# Recognition of a PqqD Family Chaperone by a Nanobody

The target, a PqqD family peptide modification chaperone from an Actinomycetes bacterium: MNTWKADDIPAASRQAAVAGEYGRYALLNLGDLAAPPLILRDTAGQLWELIDGRRTVSELVGVVADLFGVEAEDVEGRVVEFLGELEALGLVSAA

The starting nanobody: QVQLVESGGGLVQPGRSLRLSCAASGYTFSLSDVAWYRQAPGKQRELVASINFLDITDYADSVKGRFTISRDNGKNTVYLQMNSLKPEDTAVYYCNVRSPDYWGQGTQVTVSS

Folding the sequences together gives this model.
Amino acid sequence: MNTWKADDIPAASRQAAVAGEYGRYALLNLGDLAAPPLILRDTAGQLWELIDGRRTVSELVGVVADLFGVEAEDVEGRVVEFLGELEALGLVSAA
Amino acid sequence: QVQLVESGGGLVQPGRSLRLSCAASGYTFSLSDVAWYRQAPGKQRELVASINFLDITDYADSVKGRFTISRDNGKNTVYLQMNSLKPEDTAVYYCNVRSPDYWGQGTQVTVSS
Repeated sequence: MNTWKADDIPAASRQAAVAGEYGRYALLNLGDLAAPPLILRDTAGQLWELIDGRRTVSELVGVVADLFGVEAEDVEGRVVEFLGELEALGLVSAA
Repeated sequence: QVQLVESGGGLVQPGRSLRLSCAASGYTFSLSDVAWYRQAPGKQRELVASINFLDITDYADSVKGRFTISRDNGKNTVYLQMNSLKPEDTAVYYCNVRSPDYWGQGTQVTVSS
């Protein structure tokens, strides 16, 4: 089951190698060497920085909404979708 | 080998509409922050509309309520729907990816009676 729930805590997968800083990251799944690195920049890079293994999905959505001055409902779907995409690539898992 | 190609510009009468398209090749828009800028003769290039990775949009005050930016990730394309066009909207319109800083070659929009 790869549906993210509000109380789940997303974190970098143990097999994820991460390079970069300040909103520019290259992520590589060490368990799938055929896959190219995922490059996260700008807003996507900022969101990656908030996936720190200490925030629930609900808290992550709230921080993102506050950062951009919008309601949580405006961004929740895309945040959850992004977490699902990263999980499918083996880059994120529930803590 | 990133290419951004704008299209959809033209000469239109005031009050009419145009839809601009920006198609990307060699680059994926779904993870990017994308913007439309415009530059009128003798003026500095100005931000018109932006859409970020989370689909949060922002607009210059001069175009709010008239222009709408949107993204179709399946077509790797960003759009600018421009309604109620005014002579003041006359400019070359550019598509931009913020980081890295890629620009299209622009498409001319001329609003004139």

The site on the target combined a helical face with a stretch of strand and loop. The helices carried the nonpolar A44, L47, V64, F68, V75 and F82, alongside T43, R78 and E85. L38 and R41 lay in strands, D42 and V70 in loops. Residues are numbered sequentially along each chain, not by an antibody scheme.

All structures and binding changes described here were computed, and none was observed in an experiment. Each trial edited the running best, initially the starting nanobody, and was compared with it.

## CDR2 and the helical face

The first trial made L54V in the binder, where leucine lay against target T43, F68, V75 and R78. Predicted affinity decreased. The variant could not be placed reliably on the target, so its contacts were unknown. Valine, shorter and branched nearer the backbone, may have lacked the reach for this surface.

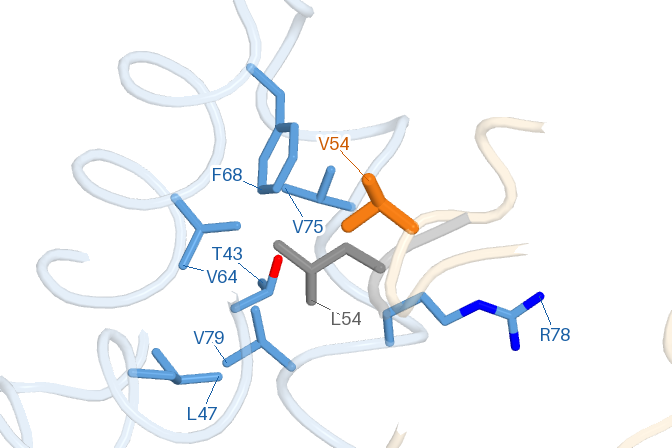
L54V near target T43, F68, V75 and R78, with the old side chain gray, the new one orange and target residues blue. Each close-up shows one of several predicted models, with close polar atoms joined by dashes; the text follows the consensus of the predictions, so the two can differ.

Next came F53M. The binder's phenylalanine touched target T43, A44, R78 and F82, and its backbone hydrogen-bonded to R78. Predicted affinity increased, and this became the running best. Methionine exchanged the R78 contacts for target L47. Binder L54 likewise left R78 and reached L47 and V64, while binder S30 gained a hydrogen bond to target E85. A flexible chain probably let the loop settle against the nonpolar face better than a rigid ring did.

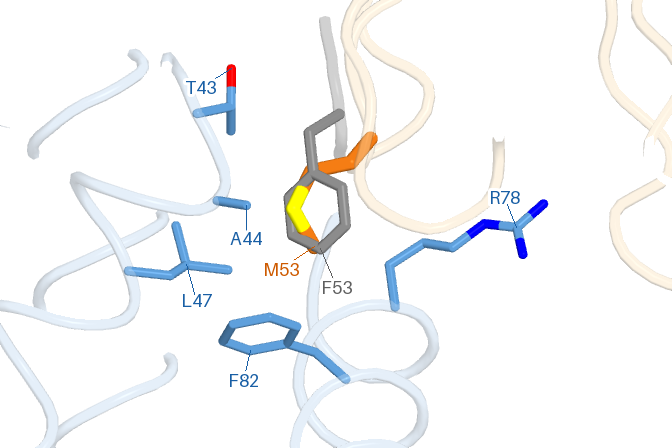
F53M with target T43, A44, L47, R78 and F82.

## The CDR1 and CDR3 contacts

L31H/D33N changed two CDR1 residues. L31 rested on target L38 and F82, while D33 hydrogen-bonded to target T43, including its backbone, close to the like-charged D42. The pair was expected to reduce affinity. Histidine kept leucine's partners and added a hydrogen bond to target E85. Asparagine removed the charge conflict but lost the bond to the T43 backbone. That loss may have outweighed the gains, although the edits were not separated.

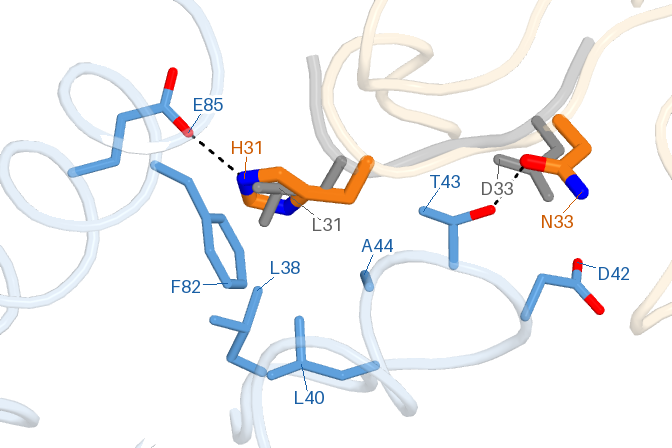
L31H/D33N with target L38, D42, T43, F82 and E85.

In CDR3, S99V replaced a serine lying against target R41. Predicted affinity fell. Valine touched both R41 and I39 of the target, and binder R98 met D42. These added contacts did not explain the decrease, though a hydroxyl may suit this charged edge better than a nonpolar branch.

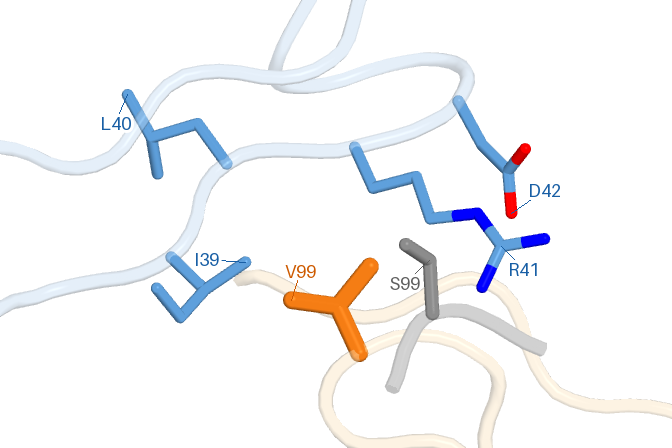
S99V with target I39, L40, R41 and D42, the old binder overlaid on the new pose.

D33Q returned to the binder aspartate that hydrogen-bonded to target T43. This edit was expected to reduce affinity. Glutamine made no persistent contact with the target. Longer and uncharged, it presumably could not reproduce the aspartate's bonding geometry.

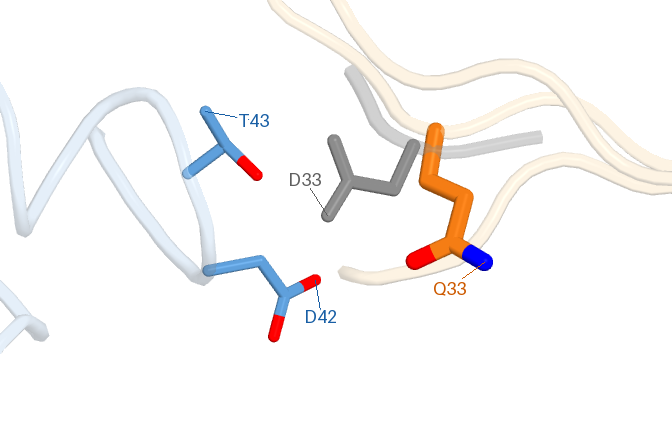
D33Q with target D42 and T43.

## Around the target's R78, F82 and E85

S30F/D55W put aromatic rings in place of binder S30, hydrogen-bonded to target E85, and binder D55, by then salt-bridged to target R78. Predicted affinity was essentially unchanged, and the running best stood. Each ring leaned on its predecessor's partner without the polar bond. Binder L31 gained target L40, and L54 traded V64 for R78. New packing may have offset the lost bonds, or those bonds may have contributed little.

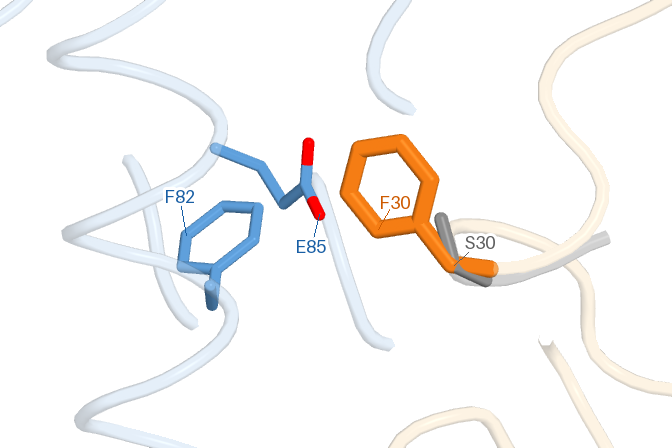
S30F with target F82 and E85.

L31M/V34I altered the leucine on target L38 and F82, together with a valine that had no lasting target contact. The combination was expected to enhance affinity and became the running best, joining M53. Methionine retained both partners and extended to target E85, while isoleucine stayed out of contact. Methionine's reach was a plausible cause, but an indirect effect of I34 on the loop could not be excluded.

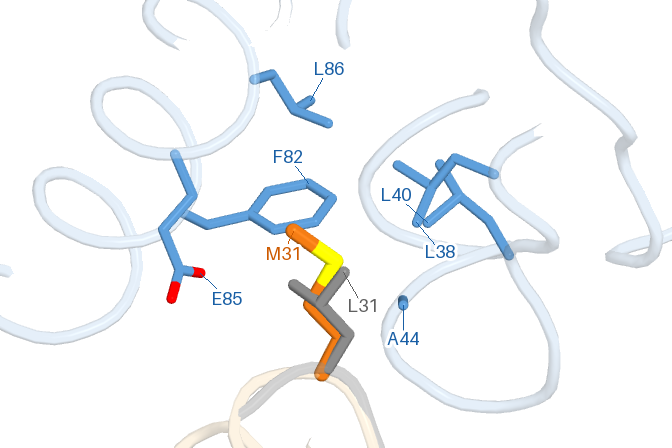
L31M with target L38, L40, A44, F82, E85 and L86.

## The hydrophobic patch and its margins

L54Y enlarged the binder leucine now nestled among target T43, L47, V64, F68 and V75. Predicted affinity decreased. Tyrosine kept these partners and added V79, but binder N52 lost its contact with T43 and binder D55 its packing against R78. The ring probably fitted only by displacing its neighbors, and its hydroxyl may have been ill suited to the nonpolar surroundings.

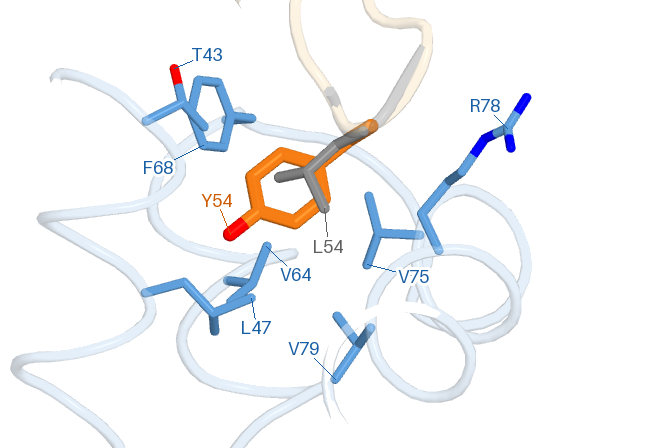
L54Y with target T43, L47, V64, F68, V75, R78 and V79.

P100S changed a CDR3 proline that only grazed target R41. Predicted affinity rose, and S100 was carried forward in the running best. Serine was just as marginal a contact, and binder S99 stopped packing against R41, so the contacts offered no explanation. Releasing proline's backbone constraint may have let the loop sit more comfortably.

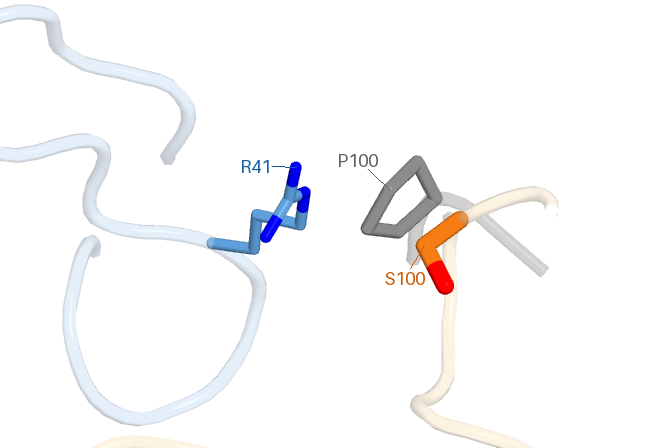
P100S with target R41.

I56T/R98D involved binder I56, which lay on target F68 and V70, and binder R98, which brushed target R41 and D42. The result was a decrease in predicted affinity. Threonine kept only a faint contact with V70. Aspartate touched R41 but brought negative charge near D42, and binder R71 came close to the like-charged target R78. Lost nonpolar contact, repulsion or both could have been responsible.

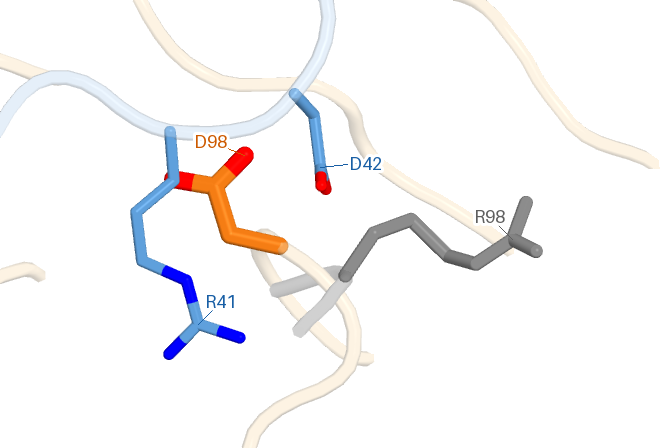
R98D with target R41 and D42.

N52K/D55T replaced binder N52, in contact with target T43, and binder D55, the salt-bridge partner of R78. Predicted affinity held about level, so neither edit was kept. Lysine lay against target F68, and threonine had no steady partner. The backbones of binder S30 and M53 gained hydrogen bonds to R78, perhaps compensating for the salt bridge.

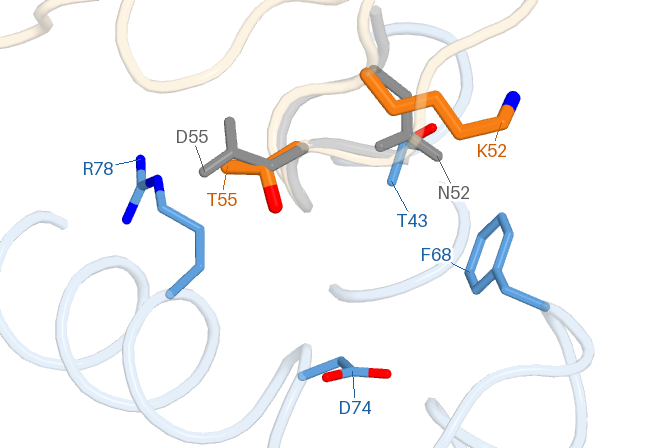
N52K/D55T with target T43, F68, D74 and R78.

## Around the target's T43

D33T/M53W altered two binder residues that met target T43: the hydrogen-bonding aspartate, and the methionine that also touched A44, L47 and F82. Predicted affinity decreased sharply. No dependable binding arrangement emerged. Threonine may have lost the polar anchor, and tryptophan may have crowded the helical face, but their shares could not be told apart.

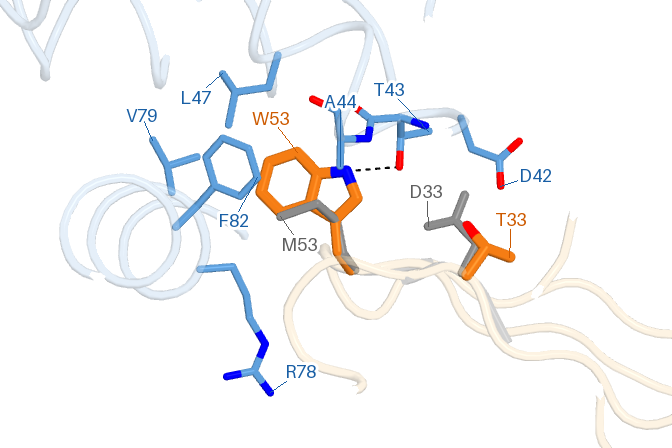
D33T/M53W with target D42, T43, A44, L47, R78 and F82.

N52K was then tried alone, again replacing the asparagine against target T43. It made no appreciable difference to predicted affinity and was not retained. Lysine once more moved to target F68, apparently an even exchange. Since the outcome was similar with and without D55T, the salt bridge to R78 seemed dispensable, at least alongside K52.

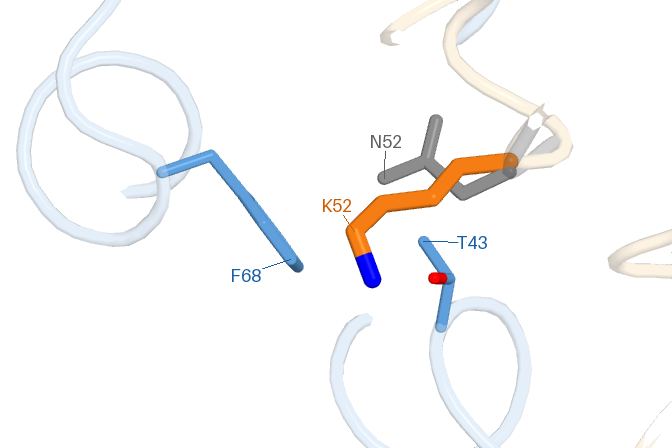
N52K with target T43 and F68.

D33L substituted a nonpolar side chain of similar size for the aspartate bonded to target T43. This was expected to reduce affinity greatly. Leucine only skimmed target D42, and binder N52 also lost T43. With no means of hydrogen bonding through its side chain, leucine probably left the target's polar groups unsatisfied, a cost greater than any relief from charge repulsion.

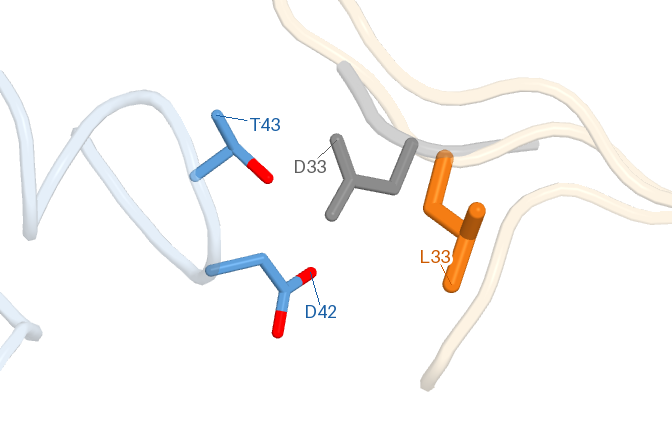
D33L with target D42 and T43.

## Across the helical face

S30T added a methyl group to the binder serine hydrogen-bonded to target E85. Predicted affinity stayed much the same, as did the running best. Threonine preserved the bond, and its methyl apparently found nothing useful to touch.

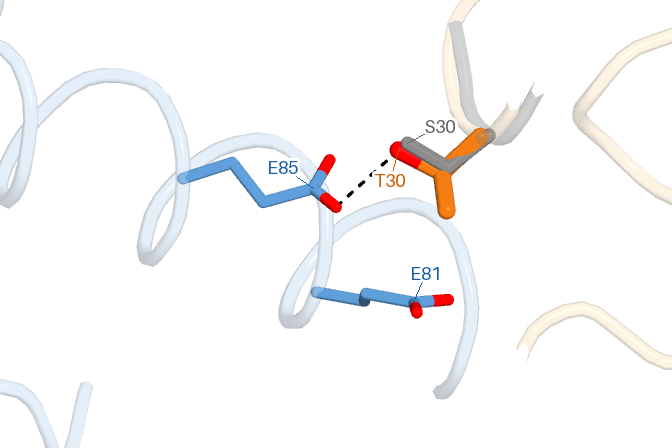
S30T with target E81 and E85.

M53Y/L54Q changed the adjacent binder residues that together covered target T43, A44, L47, V64, F68, V75 and F82. A large decrease in predicted affinity followed. The complex was too uncertain for contacts to be assigned. A bulky ring and a polar amide were both plausible misfits on this largely nonpolar surface, and neither could be singled out.

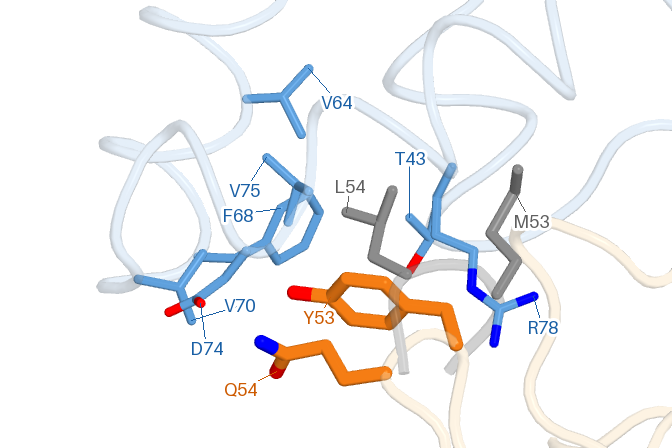
M53Y/L54Q with target T43, V64, F68, V75 and R78.

M31K put a charge on the binder residue lying against target L38, F82, E85 and L86. The edit was expected to reduce affinity. Lysine formed a salt bridge with E85, kept L38 and F82 and reached L40, but lost L86. Stripping water from a charge beside nonpolar residues probably cost more than the salt bridge returned.

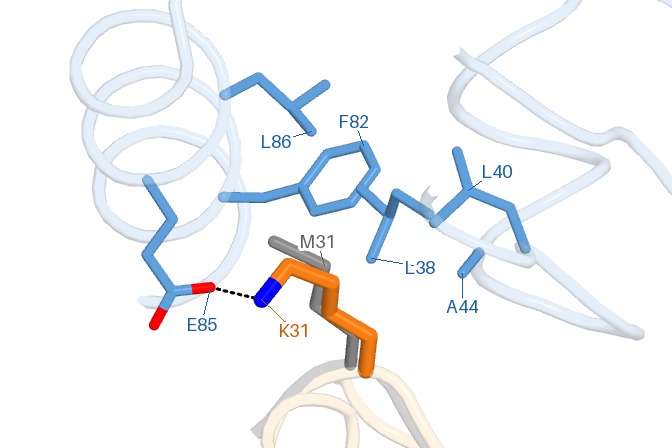
M31K with target L38, L40, F82, E85 and L86.

## What the target asks of a binder

The best design overall carried L31M, V34I, F53M and P100S. Its predicted affinity was far higher than that of the starting nanobody, and its interface was modelled with confidence.

The final sequence: QVQLVESGGGLVQPGRSLRLSCAASGYTFSMSDIAWYRQAPGKQRELVASINMLDITDYADSVKGRFTISRDNGKNTVYLQMNSLKPEDTAVYYCNVRSSDYWGQGTQVTVSS

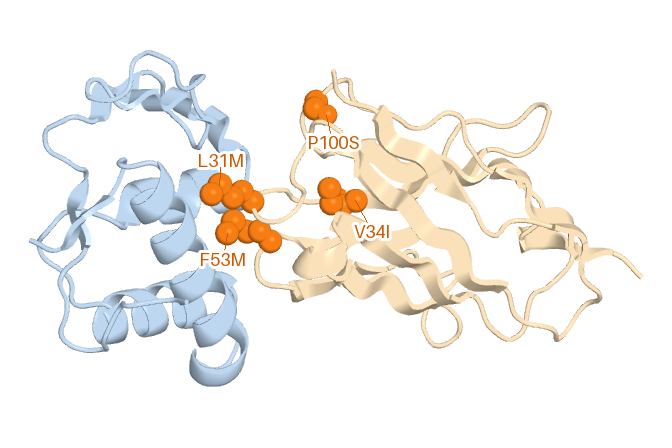
The final complex, with the target pale blue, the binder pale orange and the side chains that differ from the start shown as orange spheres.

The predictions favored a polar anchor flanked by flexible nonpolar side chains. The anchor was binder D33, hydrogen-bonded to target T43. Despite the nearby D42, every design that replaced it lost predicted affinity. Binder M53 suited target A44, L47 and F82, and L54 suited L47, V64, F68 and V75, with I56 extending the cover to V70. M31, introduced together with I34, spanned target L38, F82 and L86.

At the margins, the predictions favored serine at binder positions 99 and 100 near target R41, and tolerated the changes tried at 30, 52 and 55. They disfavored a shorter or aromatic residue at 54, lysine at 31, and the pairs that put a large ring at 53 or combined a polar 56 with an acidic 98. An added salt bridge or hydrogen bond did not by itself raise predicted affinity, and fit to the nonpolar face with the T43 anchor intact appeared to matter more.